# A nanobody against a Roseivivax DUF2383 protein

The surface this nanobody covers is largely helical, with nonpolar side chains bordered by polar and charged ones. It belongs to the target, a DUF2383 domain-containing protein from Roseivivax. Every structure and outcome here comes from prediction, with no affinity measured.

Target sequence: MADNAIDTLQDALTLTVDAEAGYETMVSRAEPEFRHVAVRFREAHNKHADQLAAIITAHGGEPDRDGGVFSMVNRAVVSLRSAFDEIDANVMKQVADGEEHIIEALGKAGDSLPEGRDLAEVRAMQAELRELLNDAPGQH

Starting nanobody: EVQLVESGGGLVQAGGSLRLSCAASGSTFSIKIMGWYRQAPGKQRVVVASISRDGSTIYSNSVKGRFTISRDNAKNTVYLQMNSLKPEDTAVYYCWLITYSFFPYWGQGTQVTVSS

Folding the sequences together gives this model.
């Protein structure tokens, strides 16, 4: 059970670190309307990464903050030209899809935690991301 | 949701060739970059090659000149032609893509083993 909680928390942390990196790129390159959305998500994911790492440590794990595929590629390959082409509903649907995936990973981590402060924090992370999605343009 | 399925791995002698394929499926694609990374046991994941929507390619120095990445937009498929294979190319090779939302997707991987 503790190992399952550490594994699922780490999965969520990896996705959160990737999301933070992705939104940081978006903030630096996006048109104004899209930039506002990216700033809010970046700030949420930055906070959530710190919280997840602390929970992993409290359960005896060693949090890995290196991130996943996006972070690896972002360090190796960056292209400005096609990153911020015209924004349309499809791009915002991709943002929503990515956030729902993170919310699901947080859910699995929460399911592995006993009642208490850590579970409450993970549920709050999910709620915060859902609120940001509800406020985002193109979410209808 | 996007799913990626790799194929084409296997066992090959040093100096040989393999061609990896990766088919992307899902309802709607806003794919920006596709590529391959590999991971040998106990080692870090390493980007092998990438190909942008406009066809621009990037290779790691260890594979430049030996590997070629390409894509077939009609089939939503990316390929990695691997020539002059060496034992140090032994790894699990993962196909990946990044959408315009910067969210990554990757497959289950395909094993490539190069014997001397």
């Amino acid at each position: 059970m503790a190992d399952n909680a550490i594994d699922t928390l780490q999965d969520a942390l990896t996705l959160t670190v990737d999301a933070e990196a992705g939104y940081e790129t978006m903030v630096s390159r996006a048109e104004p309307e899209f930039r506002h959305v990216a700033v809010r998500f970046r700030e949420a994911h930055n906070k959530h990464a710190d919280q997840l790492a602390a929970i992993i440590t409290a359960h005896g794990g060693e949090p890995d903050r290196d991130g996943g595929v996006f972070s690896m590629v972002n360090r190796a390959v960056v292209s400005l030209r096609s990153a911020f082409d015209e924004i349309d509903a499809n791009v915002m649907k991709q943002v929503a899809d990515g956030e729902e995936h993170i919310i699901e990973a947080l859910g699995k981590a929460g399911d592995s935690l006993p009642e208490g402060r850590d579970l409450a924090e993970v549920r709050a992370m999910q709620a915060e991301l859902r609120e940001l999605l509800n406020d985002a343009p193109g979410q209808h | 949701e996007v799913q990626l399925v790799e194929s084409g791995g296997g066992l090959v002698q040093a100096g040989g060739s393999l061609r990896l394929s990766c088919a992307a499926s899902g309802s709607t694609f806003s794919i920006k970059i596709m590529g391959w990374y590999r991971q040998a046991p106990g080692k870090q994941r390493v980007v092998v090659a990438s190909i942008s929507r406009d066809g621009s390619t990037i290779y790691s120095n260890s594979v430049k000149g030996r590997f070629t990445i390409s894509r077939d937009n009609a089939k939503n498929t990316v390929y990695l032609q691997m020539n002059s294979l060496k034992p140090e190319d032994t790894a699990v090779y993962y196909c990946w893509l990044i959408t315009y939302s910067f969210f990554p997707y990757w497959g289950q991987g395909t094993q490539v083993t190069v014997s001397s």

Numbering is sequential along each chain, not by an antibody scheme. Each trial makes replacements in the template, the best binder so far.

## CDR3 and CDR1

How does a variant with isoleucine 98 to tryptophan and serine 101 to tryptophan fare against the template? It is predicted to fare about equally. The pose shifts, and the binder's Trp98 keeps target Phe70 while exchanging Val73 for Phe84. Its Trp101 meets target Gly22 and Met26, giving up serine's hydrogen bond to the Gln94 backbone. Gains and losses may cancel, and the template stays.

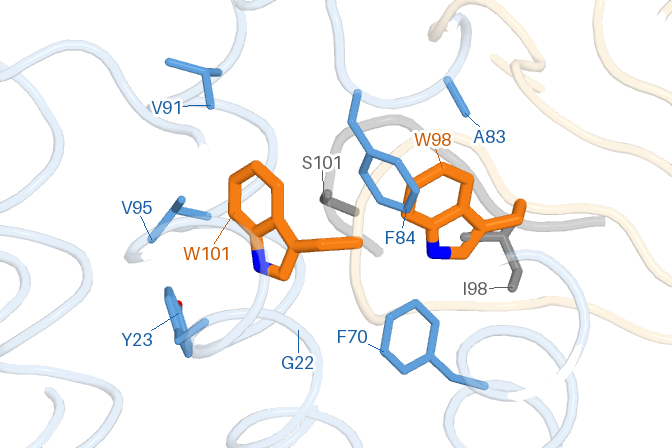
Serine 101 to tryptophan and isoleucine 98 to tryptophan, with the old binder laid onto the new pose, show old side chains in gray, new in orange, and target residues including Gly22, Phe70 and Phe84 in blue. Here and below, any dashes link polar atoms that lie close in one sampled model; some don't hold up in repeat predictions, and the text doesn't count them.

Can threonine 99 to alanine with serine 101 to tyrosine be regarded as beneficial? No, the pair is predicted to be inconsequential. The binder's Tyr101 leaves target Gln94, lies against Thr25, Met26 and Ile87, and hydrogen-bonds to Arg29 and the Phe84 backbone. Its Ala99 only grazes target Gln94, and its Phe102 loses target Phe70, perhaps offsetting the gains. Neither replacement is kept.

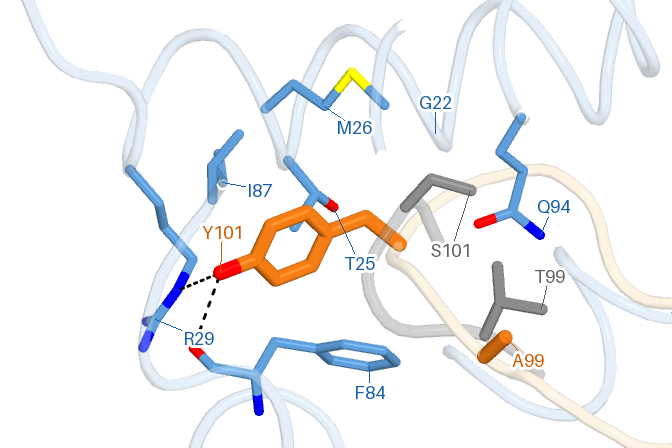
Serine 101 to tyrosine and threonine 99 to alanine appear near target Met26, Arg29, Phe84 and Gln94, with the old binder laid onto the new pose.

How does predicted affinity change with serine 30 to asparagine and tryptophan 96 to glutamate? It falls. In the template, Ser30 rests on target Gln94, and Trp96 covers target Val69 and Val73. The variant has no reliable pose and is dropped. Putting a charge against two valines is a plausible cause, though it is not tested alone.

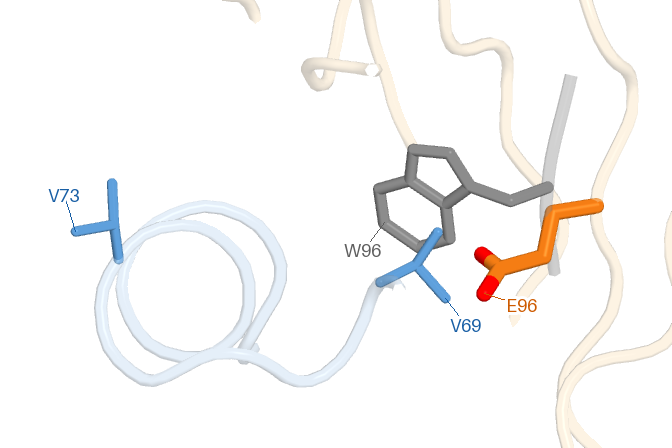
Tryptophan 96 to glutamate is shown with target Val69 and Val73.

Is binding worse or better with threonine 28 to leucine and phenylalanine 103 to tyrosine? Better, by prediction, and both enter the template. Binder position 28 makes no lasting contact either way. At binder position 103, the ring keeps target His101 and trades Gly98 and Ile102 for Leu15, while the binder's Phe29 takes over from Ser30 at target Gln94. A ring with a polar tip may suit this mixed surface, but the credit cannot be divided.

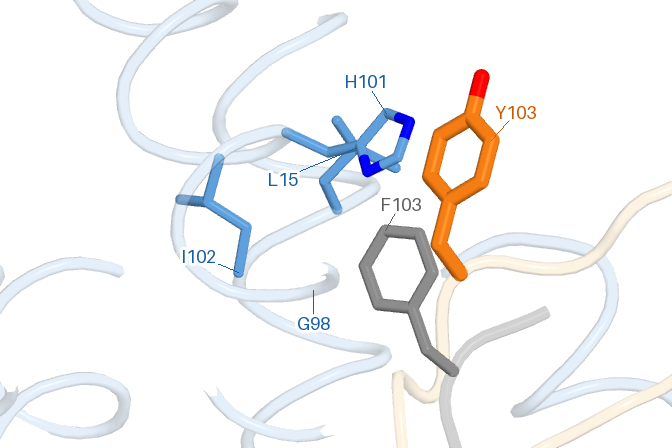
Phenylalanine 103 to tyrosine is shown with target Leu15, Gly98, His101 and Ile102.

Would phenylalanine 29 to tyrosine with tryptophan 96 to isoleucine be a step backward? Yes, modelled binding worsens. The template's Phe29 lies along target Lys93, Gln94 and Asp97, and its Trp96 spans the two target valines. Isoleucine is nonpolar but may be too small for that job. With no dependable pose, the added hydroxyl remains a suspect too, and both are discarded.

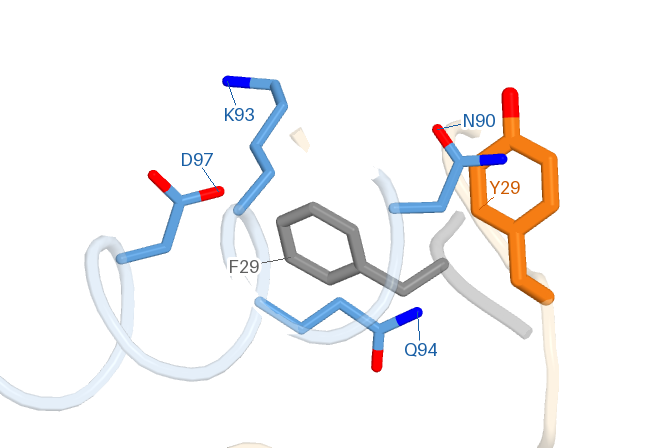
Phenylalanine 29 to tyrosine is shown with target Lys93, Gln94 and Asp97.

What is the verdict on phenylalanine 29 to arginine with phenylalanine 102 to valine? The prediction is detrimental, so the template stands. Two binder rings go at once: Phe29 from beside target Lys93, and Phe102 from target Gly22, Tyr23, Met26, Phe70 and Phe84. No trustworthy pose emerges. Arginine might be repelled by the lysine, but this trial cannot assign blame.

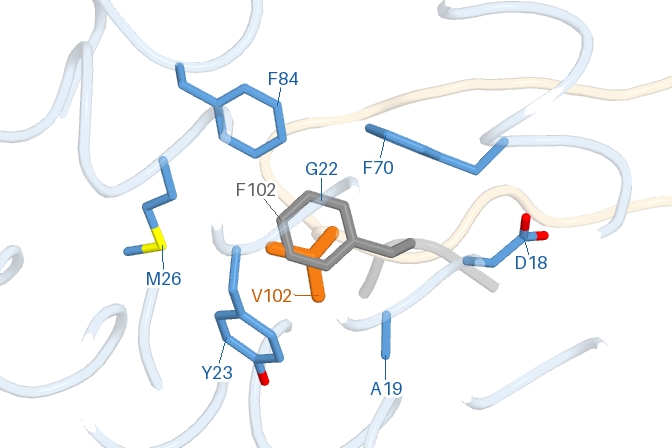
Phenylalanine 102 to valine is shown with target Gly22, Tyr23, Met26, Phe70 and Phe84.

How does the tyrosine 103 to leucine variant fare? It is predicted to fare worse and is set aside. The template's tyrosine lies against target Leu15 and His101, whereas the leucine variant has no convincing placement. Since phenylalanine also packs here, a flat aromatic ring probably matters more than nonpolar character alone.

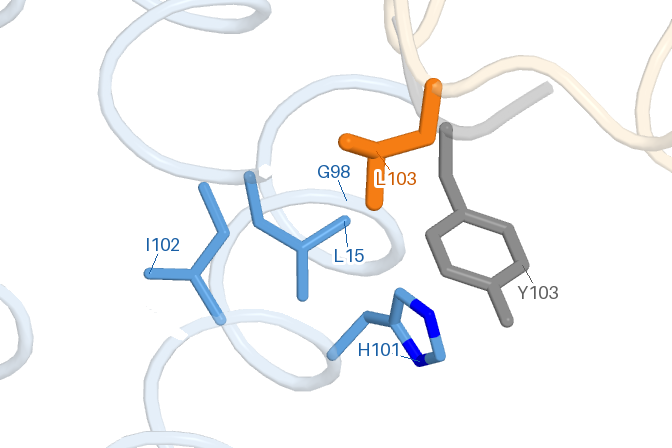
Tyrosine 103 to leucine is shown with target Leu15 and His101.

Can tyrosine 100 to glutamate with proline 104 to phenylalanine be considered beneficial? No, it is predicted to be highly detrimental, and neither is retained. The template's Tyr100 sits among target Met26, Phe84, Ile87, Val91 and Gln94, and its Pro104 touches target Val69. The variant cannot be placed with confidence. Burying a charge could be costly, as could losing the proline's hold on loop shape.

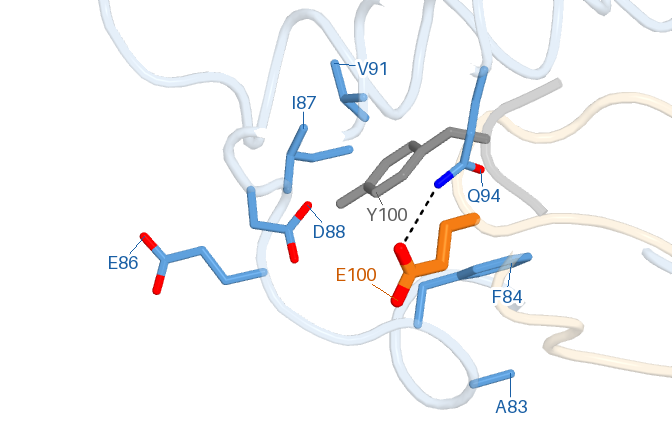
Tyrosine 100 to glutamate is shown with target Phe84, Ile87, Val91 and Gln94.

## The polar border and CDR2

What happens to predicted affinity with serine 30 to proline and threonine 99 to aspartate? It holds steady, and the template is unchanged. The binder's Ser30 only brushes target Asp88 and Gln94, and proline makes no consistent contact. Its Asp99 meets target Gln94 more fully than threonine does. Both positions appear peripheral.

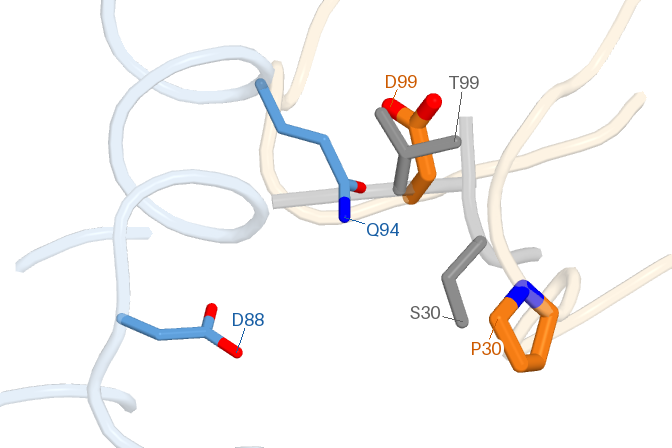
Threonine 99 to aspartate and serine 30 to proline are shown with target Asp88 and Gln94.

Is binding worse or better with serine 101 to aspartate? Worse in the model, so serine stays. The binder's serine lies against target Asp97, while aspartate contacts Gln94 instead. The binder also loses its Tyr105 hydrogen bond to target Asp97 and its Phe29 contact with target Lys93. Repulsion between the aspartates is a likely explanation, consistent with the uncharged rings tolerated here earlier.

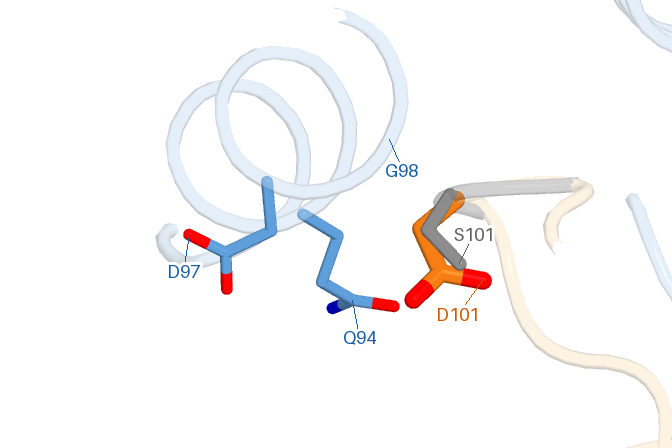
Serine 101 to aspartate is shown with target Gln94, Asp97 and Gly98.

Would serine 50 to lysine with isoleucine 98 to threonine set the binder back? Yes, predicted binding worsens sharply, and the pair is rejected. The template's Ser50 skims target Val77, and its Ile98 packs against target Phe70 and Val73. Without a credible pose, the cause is uncertain: lysine may crowd the valine, or threonine may be too small and polar where isoleucine and tryptophan both fit.

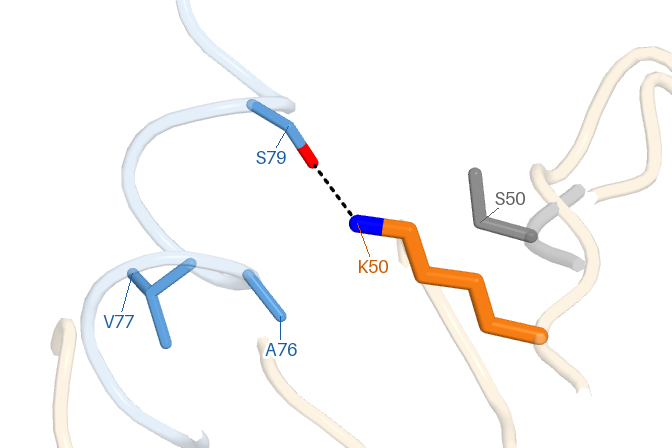
Serine 50 to lysine is shown with target Ala76, Val77 and Ser79.

And the verdict on serine 30 to glycine with tyrosine 105 to glycine? Detrimental, as computed, with no reliable pose, so both are dropped. The template's Ser30 hardly touches the target, but its Tyr105 hydrogen-bonds to target Asp97. Glycine cannot supply that side-chain bond and may also loosen the loops.

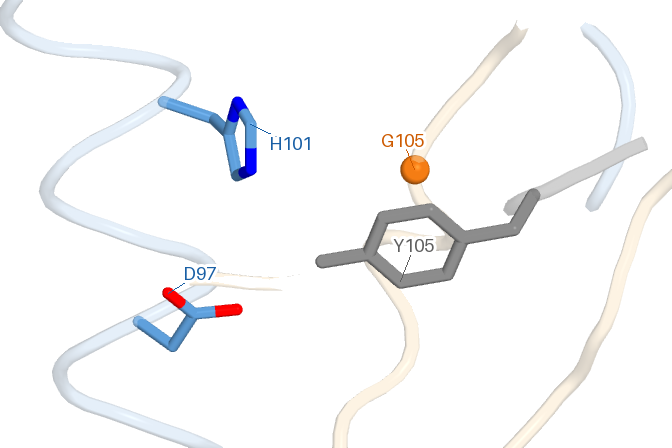
Tyrosine 105 to glycine is shown with target Asp97 and His101.

## Around the target's Met26 and Phe84

How does the tyrosine 100 to leucine variant fare? It is predicted to fare better and becomes the template. Leucine keeps contact with target Met26, Phe84, Ile87 and Gln94, along with its own backbone hydrogen bond to Gln94. It loses target Val91 and tyrosine's bond to the Glu86 backbone, and some framework contacts go too. These losses do not explain the gain, though leucine may fit the nonpolar site more easily.

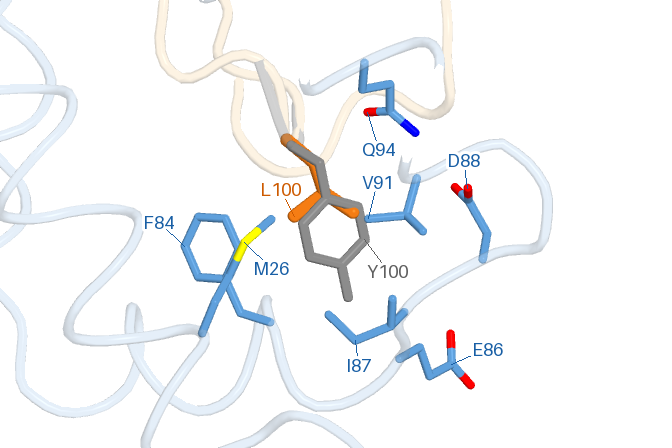
Tyrosine 100 to leucine is shown with target Met26, Phe84, Glu86, Ile87 and Gln94.

Can phenylalanine 102 to leucine with tyrosine 103 to isoleucine be counted as beneficial? No, the pair is predicted to be very detrimental and is discarded. The binder loses one ring from around target Met26 and Phe70 and another from target Leu15 and His101, and no dependable pose remains. The earlier result with leucine at 103 suggests that the second loss contributes.

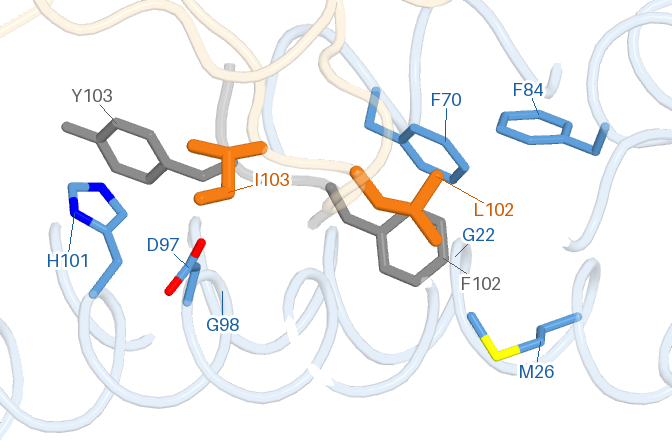
Phenylalanine 102 to leucine and tyrosine 103 to isoleucine are shown with target Met26, Phe70, Phe84 and His101.

How does predicted affinity respond to isoleucine 58 to leucine with phenylalanine 102 to valine? It rises, and both join the template. The binder's Val102 keeps target Gly22 and Tyr23 and gains Ala19, releasing Met26, Phe70 and Phe84. Its Leu58 only grazes target Val77, where isoleucine packs, while its framework Tyr37 and Val47 regain contacts. The smaller valine may let the binder settle differently. Its earlier poor showing could reflect the accompanying Arg29, although the template differs too.

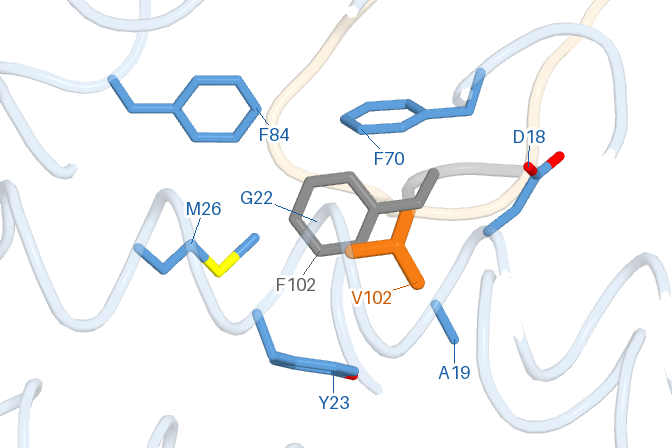
Phenylalanine 102 to valine is shown with target Ala19, Gly22, Tyr23 and Met26.

Is binding worse or better with leucine 58 to aspartate and leucine 100 to methionine? Better, the model predicts, and both are kept. Binder position 58 stays in glancing contact near target Val77. The binder's Met100 retains leucine's contacts and adds target Met26 and Asp88, and its Lys32 forms a salt bridge with target Asp88. Flexible methionine may fill the site more completely, but neither replacement is tested alone.

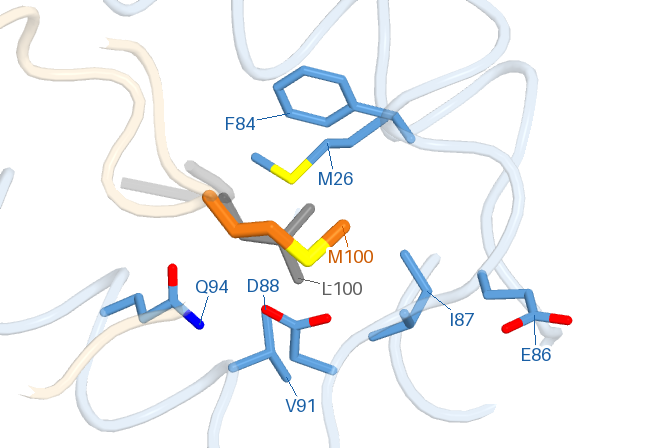
Leucine 100 to methionine is shown with target Met26, Phe84, Ile87, Asp88, Val91 and Gln94.

## The whole interface

This template is the best design overall, predicted to bind far better than the start, with a confidently modelled interface. It carries Leu28, Asp58, Met100, Val102 and Tyr103.

Final nanobody: EVQLVESGGGLVQAGGSLRLSCAASGSLFSIKIMGWYRQAPGKQRVVVASISRDGSTDYSNSVKGRFTISRDNAKNTVYLQMNSLKPEDTAVYYCWLITMSVYPYWGQGTQVTVSS

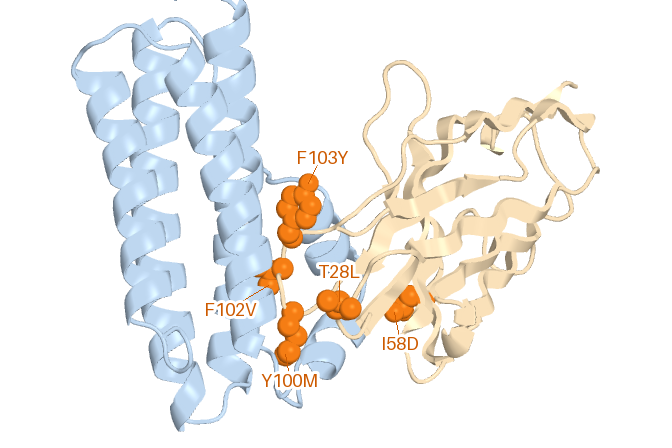
The final complex shows the target in pale blue, the binder in pale orange, and side chains that differ from the start as orange spheres.

What does this target want from a binder? The predictions favor nonpolar cover from CDR3: methionine or leucine at 100 against target Phe84 and Ile87, and a sizable hydrophobic residue at 98 against target Phe70. They favor an aromatic ring at binder position 103 beside target Leu15 and His101, while valine can suffice at 102. The best design also keeps Trp96 over target Val69 and Val73, supported by framework Tyr37 and Val47.

Along the polar border, the favored binder keeps Phe29 against target Lys93, hydrogen bonds from its backbone at 100 and 101 to target Gln94, Tyr105 bonded to target Asp97, and Lys32 paired with target Asp88. Binder positions 30, 58 and 99 seem more permissive.

The predictions most clearly disfavor aspartate at binder position 101 and leucine at 103. Paired trials also caution against charges at 50, 96 and 100, threonine at 98, and giving up Phe29 or Tyr105.